# Fitting a nanobody to a DUF3269 family protein

This site on a DUF3269 family protein poses a mixed chemical problem. Acidic side chains, histidines and hydrophobic groups lie close together across helix, strand and loop, so a binder has to cover the greasy parts while leaving the polar ones with partners or access to water.

Target sequence: MNTFHLYNAAEEKVMIVRETDGGYNMRGFPQSHFSHIDNFFTYAEFNEYKAIHNLMYAEELGSQISIFDM

Starting nanobody: EVQLVESGGRLVRTGGSLRLSCAASGFTFRLYPMGWFRQAPGKEREVVAAIDLNGSGTWHADFVKGRFTISRDNAKNTVYLQMNSLKPEDTAVYYCAALLHFNLALIESSYKYWGQGTQVTVSS

In silico complex, binder last:
Amino acid sequence: MNTFHLYNAAEEKVMIVRETDGGYNMRGFPQSHFSHIDNFFTYAEFNEYKAIHNLMYAEELGSQISIFDM
Amino acid sequence: EVQLVESGGRLVRTGGSLRLSCAASGFTFRLYPMGWFRQAPGKEREVVAAIDLNGSGTWHADFVKGRFTISRDNAKNTVYLQMNSLKPEDTAVYYCAALLHFNLALIESSYKYWGQGTQVTVSS
Repeated sequence: MNTFHLYNAAEEKVMIVRETDGGYNMRGFPQSHFSHIDNFFTYAEFNEYKAIHNLMYAEELGSQISIFDM
Repeated sequence: EVQLVESGGRLVRTGGSLRLSCAASGFTFRLYPMGWFRQAPGKEREVVAAIDLNGSGTWHADFVKGRFTISRDNAKNTVYLQMNSLKPEDTAVYYCAALLHFNLALIESSYKYWGQGTQVTVSS
């Protein structure tokens, strides 16, 4: 089973995610805005939720491009 | 287009019961916490109850606790407010609203989408 974290725009760890059959079990961290999330999401629902809340994978941290980096 | 449409408001006697409904469209309803607000004439709008995505996490204001119950049916894209033991001071326009984070449910400015309201009038 694949387990990973999601991060908010401030690069804080806010969610732990465990892949299961047909989707993800998602649990928010107690000190985050997601503290009330403890839900199963289908793959489509996960993608939509991640987009709504601008959540990032660990691999996306610190990889932002700006005009000053070009 | 996002729409929230309340229904069920009417005139009812003190001690009566009433169920409000709020039908949602134009967004993925089950991904949003929901709340009920009310505004009496000449008063500030106030949060009455709120419910999380899965329906098991709820909050109710002290002035309605034990009398009002928020619920949702994600298959019908609908949030409800069951109102029992109604009092004249419950007379108000009732609004449903959607927000992003349940832990912000008491903060009116955190609510993203709003309904037009339904009038509840409780007579003596």

Every structure here is computed, and every verdict on binding is a prediction from the modeled interface, not a measurement. Numbering is sequential along each chain, not by an antibody scheme. Each mutant is compared with the baseline, the best design so far.

## 1. Positions 52, 56 and 57

Problem: What happens when the binder's CDR2 takes D to S at position 52, S to R at 56 and G to S at 57?

Solution: Together they are expected to help, and this mutant becomes the baseline. Where S56 had no lasting contact, R56 forms a salt bridge with target D38 and hydrogen-bonds to its backbone. Binder N54 also gains a bond to that backbone and contact with target N39. S52, like the aspartate before it, only grazes target H36, as S57 now does. Arginine is a plausible contributor, but this mutant cannot separate the three.

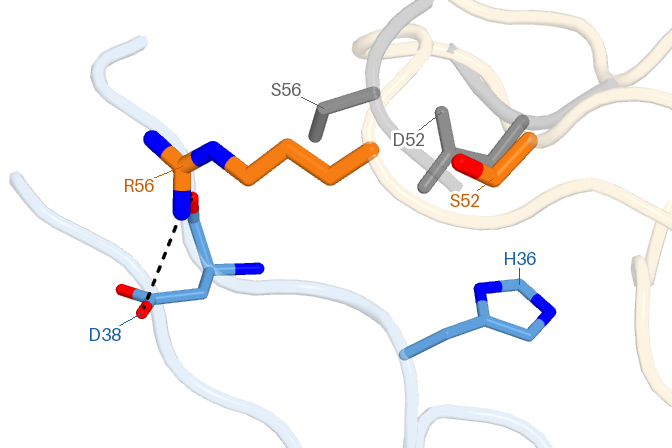
S to R at 56 and D to S at 52 near target H36 and D38, with old side chains gray, new ones orange and target residues blue. Each close-up shows one of several predicted models, with close polar atoms joined by dashes; only those that persist from model to model count as bonds in the text.

## 2. Positions 30, 32 and 53

Problem: How about R to M at position 30 and Y to I at 32 in CDR1, plus L to V at 53 in CDR2?

Solution: This set is expected to hurt badly. In the baseline, R30 bonds with target E45 and the F40 backbone, Y32 rests against target I52, and L53 covers target I37, N39 and F41. The mutant cannot be placed reliably, and no single substitution can be blamed.

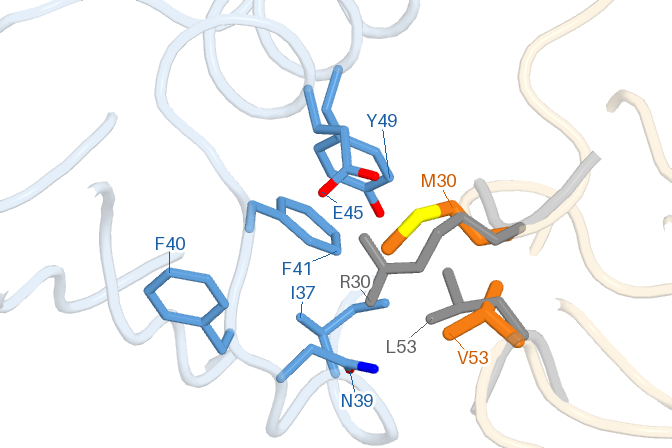
L to V at 53 and R to M at 30, overlaid on the baseline pose near target I37, F41 and E45.

## 3. Position 103

Problem: What does N to D at position 103, in CDR3, do?

Solution: It is expected to help and is carried forward. Both side chains lie against target H33, but aspartate adds a hydrogen bond that the baseline lacks. Its charged carboxylate may be the better acceptor for histidine.

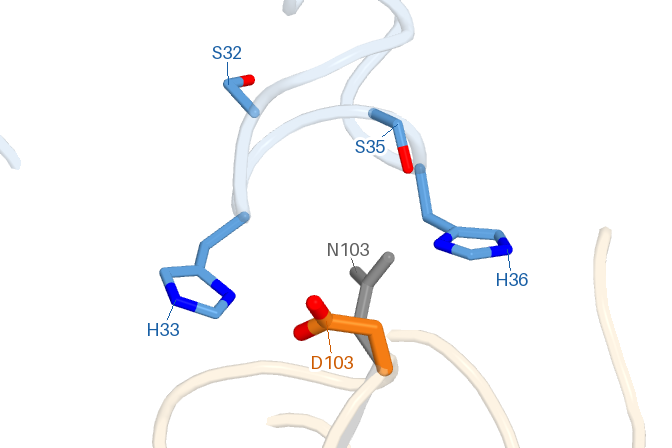
N to D at 103 beside target H33 and H36.

## 4. Position 101

Problem: How does H to S at position 101, in CDR3, fare?

Solution: The substitution is expected to hurt. H101 hydrogen-bonds to the backbone of target H33 and nestles among target H33, F34 and H53. Serine merely brushes the two histidines, apparently too short to fill the space.

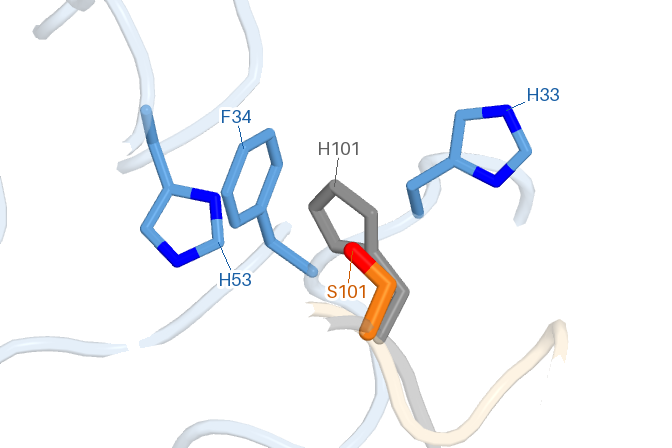
H to S at 101 with target H33, F34 and H53.

## 5. Position 30

Problem: What follows from R to K at position 30?

Solution: Little change is expected, and the baseline stays. Lysine keeps the salt bridge to target E45, which may suffice here, though it loses arginine's contacts with target F41 and the F40 backbone. Binder L104 gains contact with target H33.

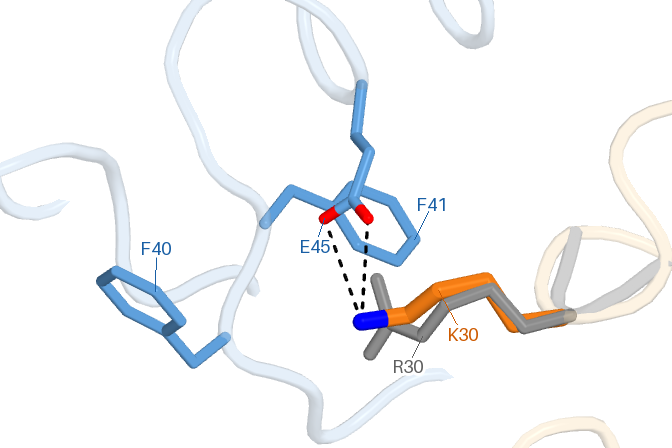
R to K at 30 with target F40, F41 and E45.

## 6. Position 100

Problem: What about L to Y at position 100, in CDR3?

Solution: Tyrosine is expected to hurt greatly. Leucine sits against target H53, and a larger, rigid ring may not fit there. With no dependable model of the mutant complex, that remains a guess.

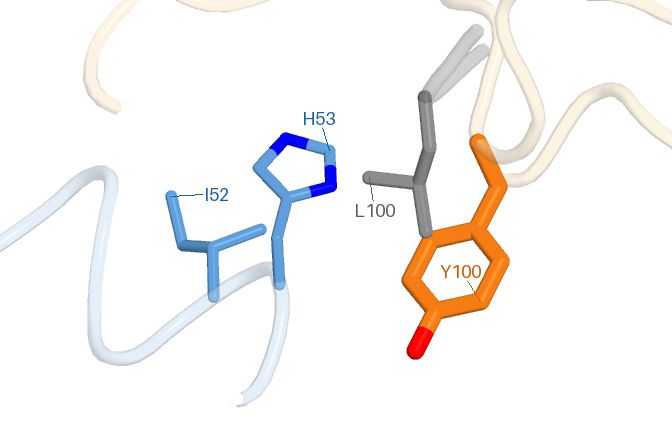
L to Y at 100, overlaid on the baseline pose by target I52 and H53.

## 7. Position 32

Problem: What is the effect of Y to R at position 32?

Solution: It is expected to hurt severely. Tyrosine leans on target I52, a hydrophobic helix residue that probably makes a poor neighbor for a charge. The mutant's own placement is too uncertain to confirm this.

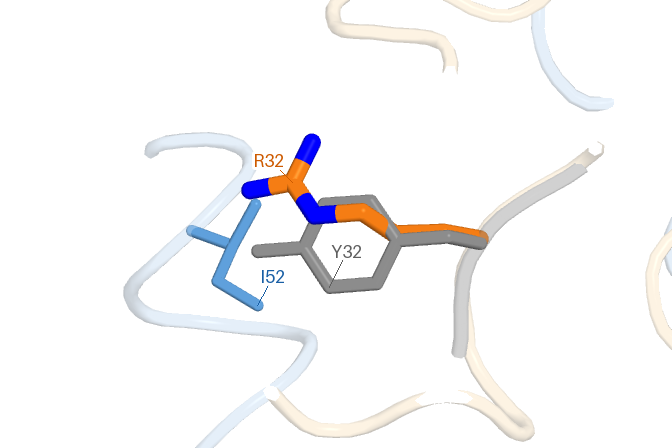
Y to R at 32, overlaid on the baseline pose by target I52.

## 8. Position 54

Problem: How does CDR2 respond to N to P at position 54?

Solution: Proline is expected to hurt. Asparagine hydrogen-bonds to target N39 and the D38 backbone. Proline, which cannot donate a hydrogen bond, simply rests against N39. Binder R56 loses its bond to that backbone too, perhaps because the loop is constrained differently.

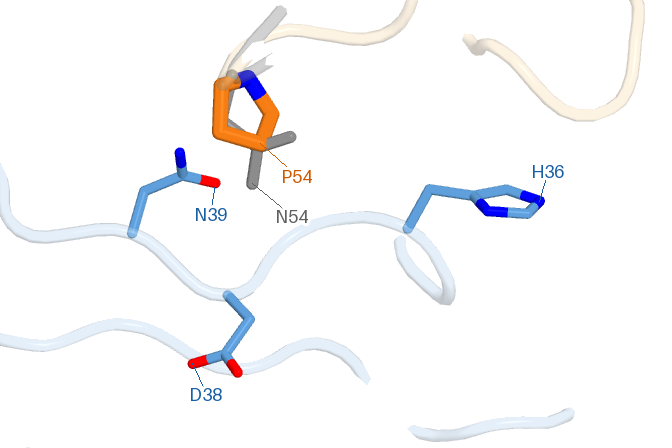
N to P at 54 near target H36, D38 and N39.

## 9. Position 102

Problem: What comes of F to Y at position 102, in CDR3?

Solution: The added hydroxyl is expected to hurt a great deal. Phenylalanine lies against target H36. Burying a polar group there could be costly, but the mutant yields no trustworthy arrangement to inspect.

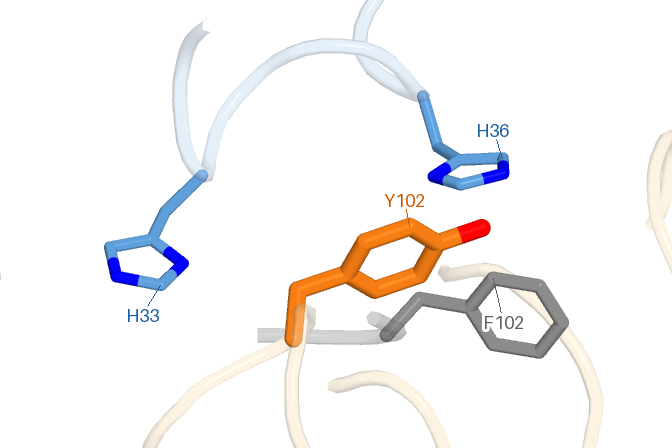
F to Y at 102, overlaid on the baseline pose near target H33 and H36.

## 10. Position 106

Problem: What does L to E at position 106, in CDR3, bring?

Solution: Glutamate is expected to help, and it joins the baseline. Neither side chain touches the target consistently. Binder L104 gains contact with target H33, but that also happens in mutant 5 without benefit, so the contacts leave this gain unexplained.

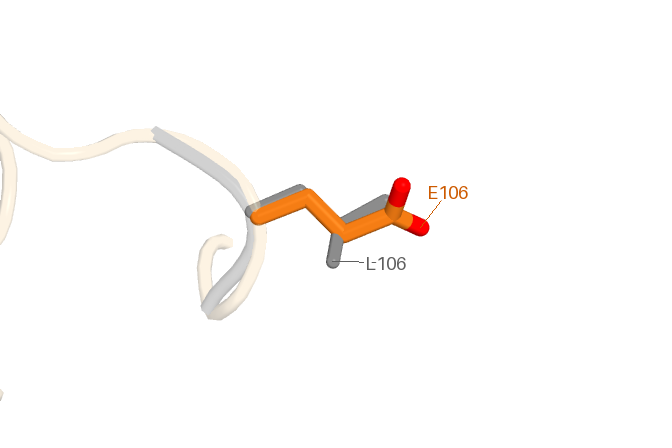
L to E at 106, with no target residue close enough to draw.

## 11. Position 107

Problem: How does I to L at position 107, in CDR3, compare?

Solution: No real difference is expected, so isoleucine stays. Neither isomer makes lasting contact with the target.

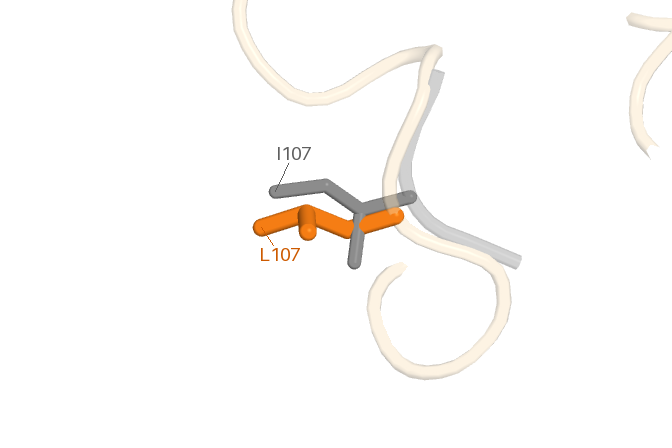
I to L at 107, with no target residue within drawing range.

## 12. Position 101

Problem: What does H to S at position 101 do with binder E106 present?

Solution: Here it is expected to hurt heavily. Histidine's backbone bond and close fit among target H33, F34 and H53 dwindle to a faint touch on H33. Binder L104 also loses its contact with that residue.

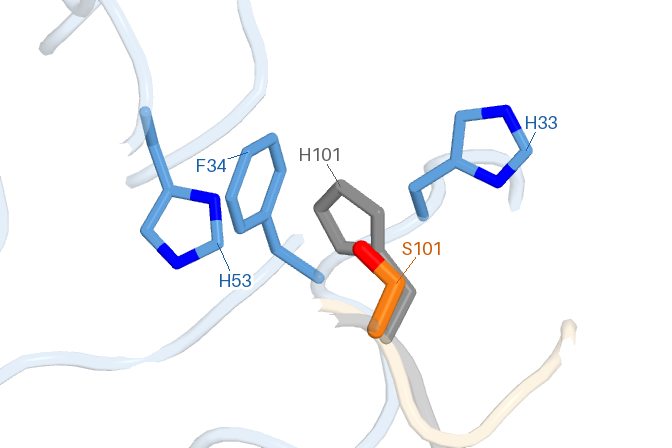
H to S at 101 beside target H33, F34 and H53.

## 13. Position 30

Problem: And R to K at position 30 on this baseline?

Solution: This time lysine is expected to hurt sharply. It again keeps the salt bridge to target E45 and loses the F40 backbone bond. Binder R56 and H101 also lose their bonds to the target backbone, and H101 leaves target H53, although binder E106 gains a hydrogen bond to target H33. These wider shifts may explain the difference from mutant 5.

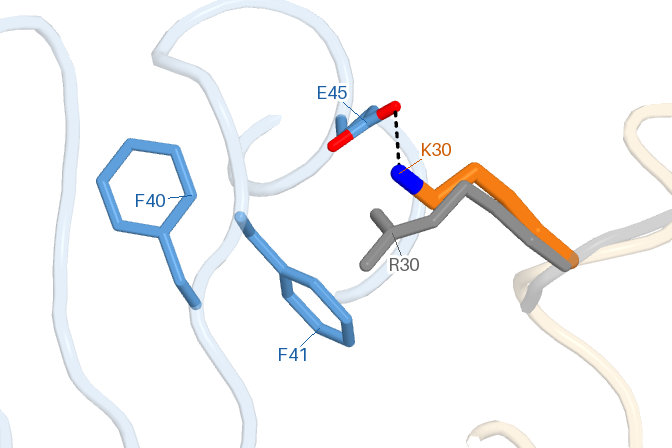
R to K at 30 beside target F40, F41 and E45.

## 14. Position 33

Problem: What results from P to V at position 33, in the binder's CDR1?

Solution: Valine is expected to hurt. Neither residue steadily engages the target, yet binder R56 loses its bond to the target D38 backbone and binder H101 parts from target H53. Proline may support the shape of the binding loops.

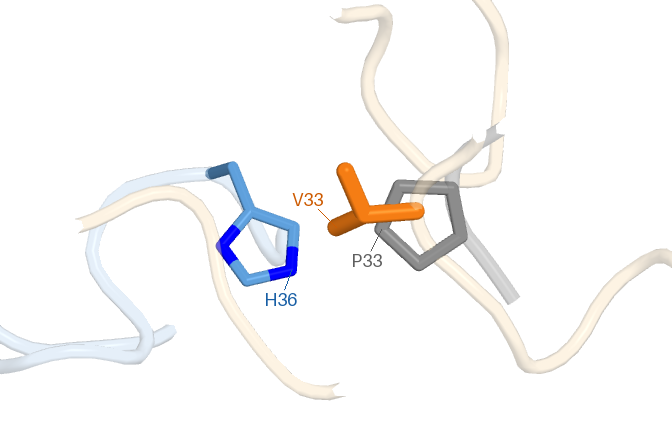
P to V at binder position 33 near target H36.

## 15. Position 56

Problem: Where does R to G at position 56 lead?

Solution: It is expected to hurt greatly. Glycine loses both links to target D38. Binder N54 lets go of target D38 and N39, and binder H101 loses its backbone bond to target H33. A new bond from binder E106 to that histidine does not compensate. This single substitution supports a real role for the arginine, though glycine's flexibility may add to the cost.

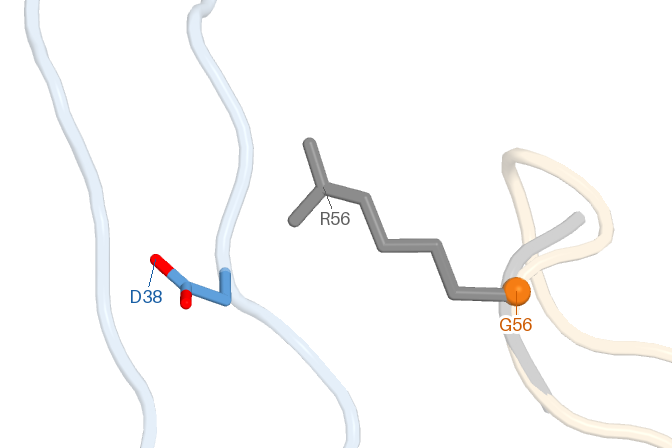
R to G at 56 beside target D38.

## 16. Positions 30, 102 and 107

Problem: How do R to K at position 30, F to L at 102 and I to L at 107 combine?

Solution: They are expected neither to help nor to hurt, and the baseline stands. K30 keeps the salt bridge to target E45 without the F40 backbone bond, L102 preserves contact with target H36, and L107 remains unengaged. Binder R56 loses its bond to the target D38 backbone, so that loss is not always costly. The leucines may offset the penalty seen in mutant 13, but their contacts do not show how.

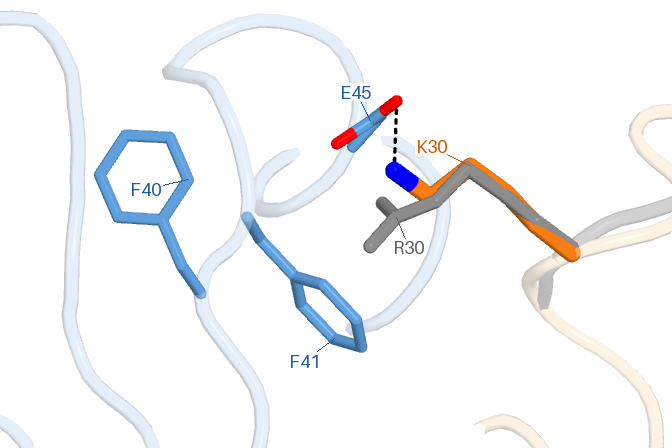
R to K at 30 near target F40, F41 and E45.

## What this target wants

The best design comes from mutant 10. It carries S52, R56, S57, D103 and E106, has a confidently modeled interface, and is predicted to bind far better than the start.

Final nanobody: EVQLVESGGRLVRTGGSLRLSCAASGFTFRLYPMGWFRQAPGKEREVVAAISLNGRSTWHADFVKGRFTISRDNAKNTVYLQMNSLKPEDTAVYYCAALLHFDLAEIESSYKYWGQGTQVTVSS

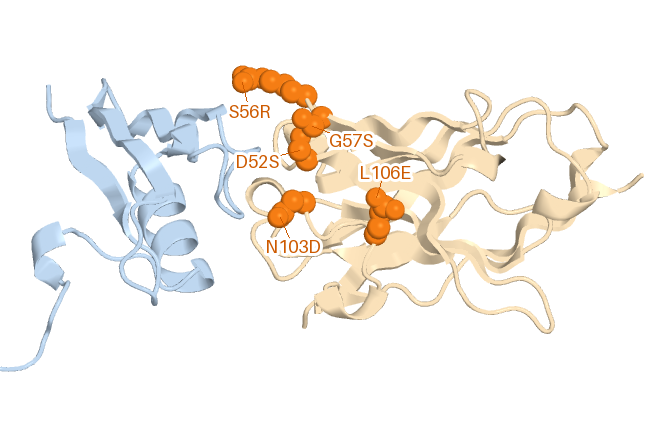
The final complex, with the target pale blue, the binder pale orange and side chains that differ from the start as orange spheres.

Toward the target's acidic residues, the predictions favor arginines that reach both a carboxylate and the backbone: binder R56 at target D38, and binder R30 at target E45 and F40. Lysine at 30 is tolerated only in some settings. Binder N54 and T28 add hydrogen bonds to the target's D38 backbone and E48, respectively.

Over the hydrophobic patch, the favored design keeps bulky, uncharged side chains. Binder L31 meets target F41 and Y49, Y32 meets target I52, and L53 meets target I37 and F41. Of these three, only Y32 is tested alone.

Around the target's histidines, the predictions favor binder L100 against H53, binder H101 spanning H33, F34 and H53, and binder D103 bonded to H33 with L104 alongside. Target H36 appears to suit a nonpolar residue at binder position 102. Away from direct contact, binder P33 and E106 are preferred.

The predictions argue against tyrosine at binder positions 100 and 102, arginine at 32, valine at 33, proline at 54, glycine at 56 and serine at 101.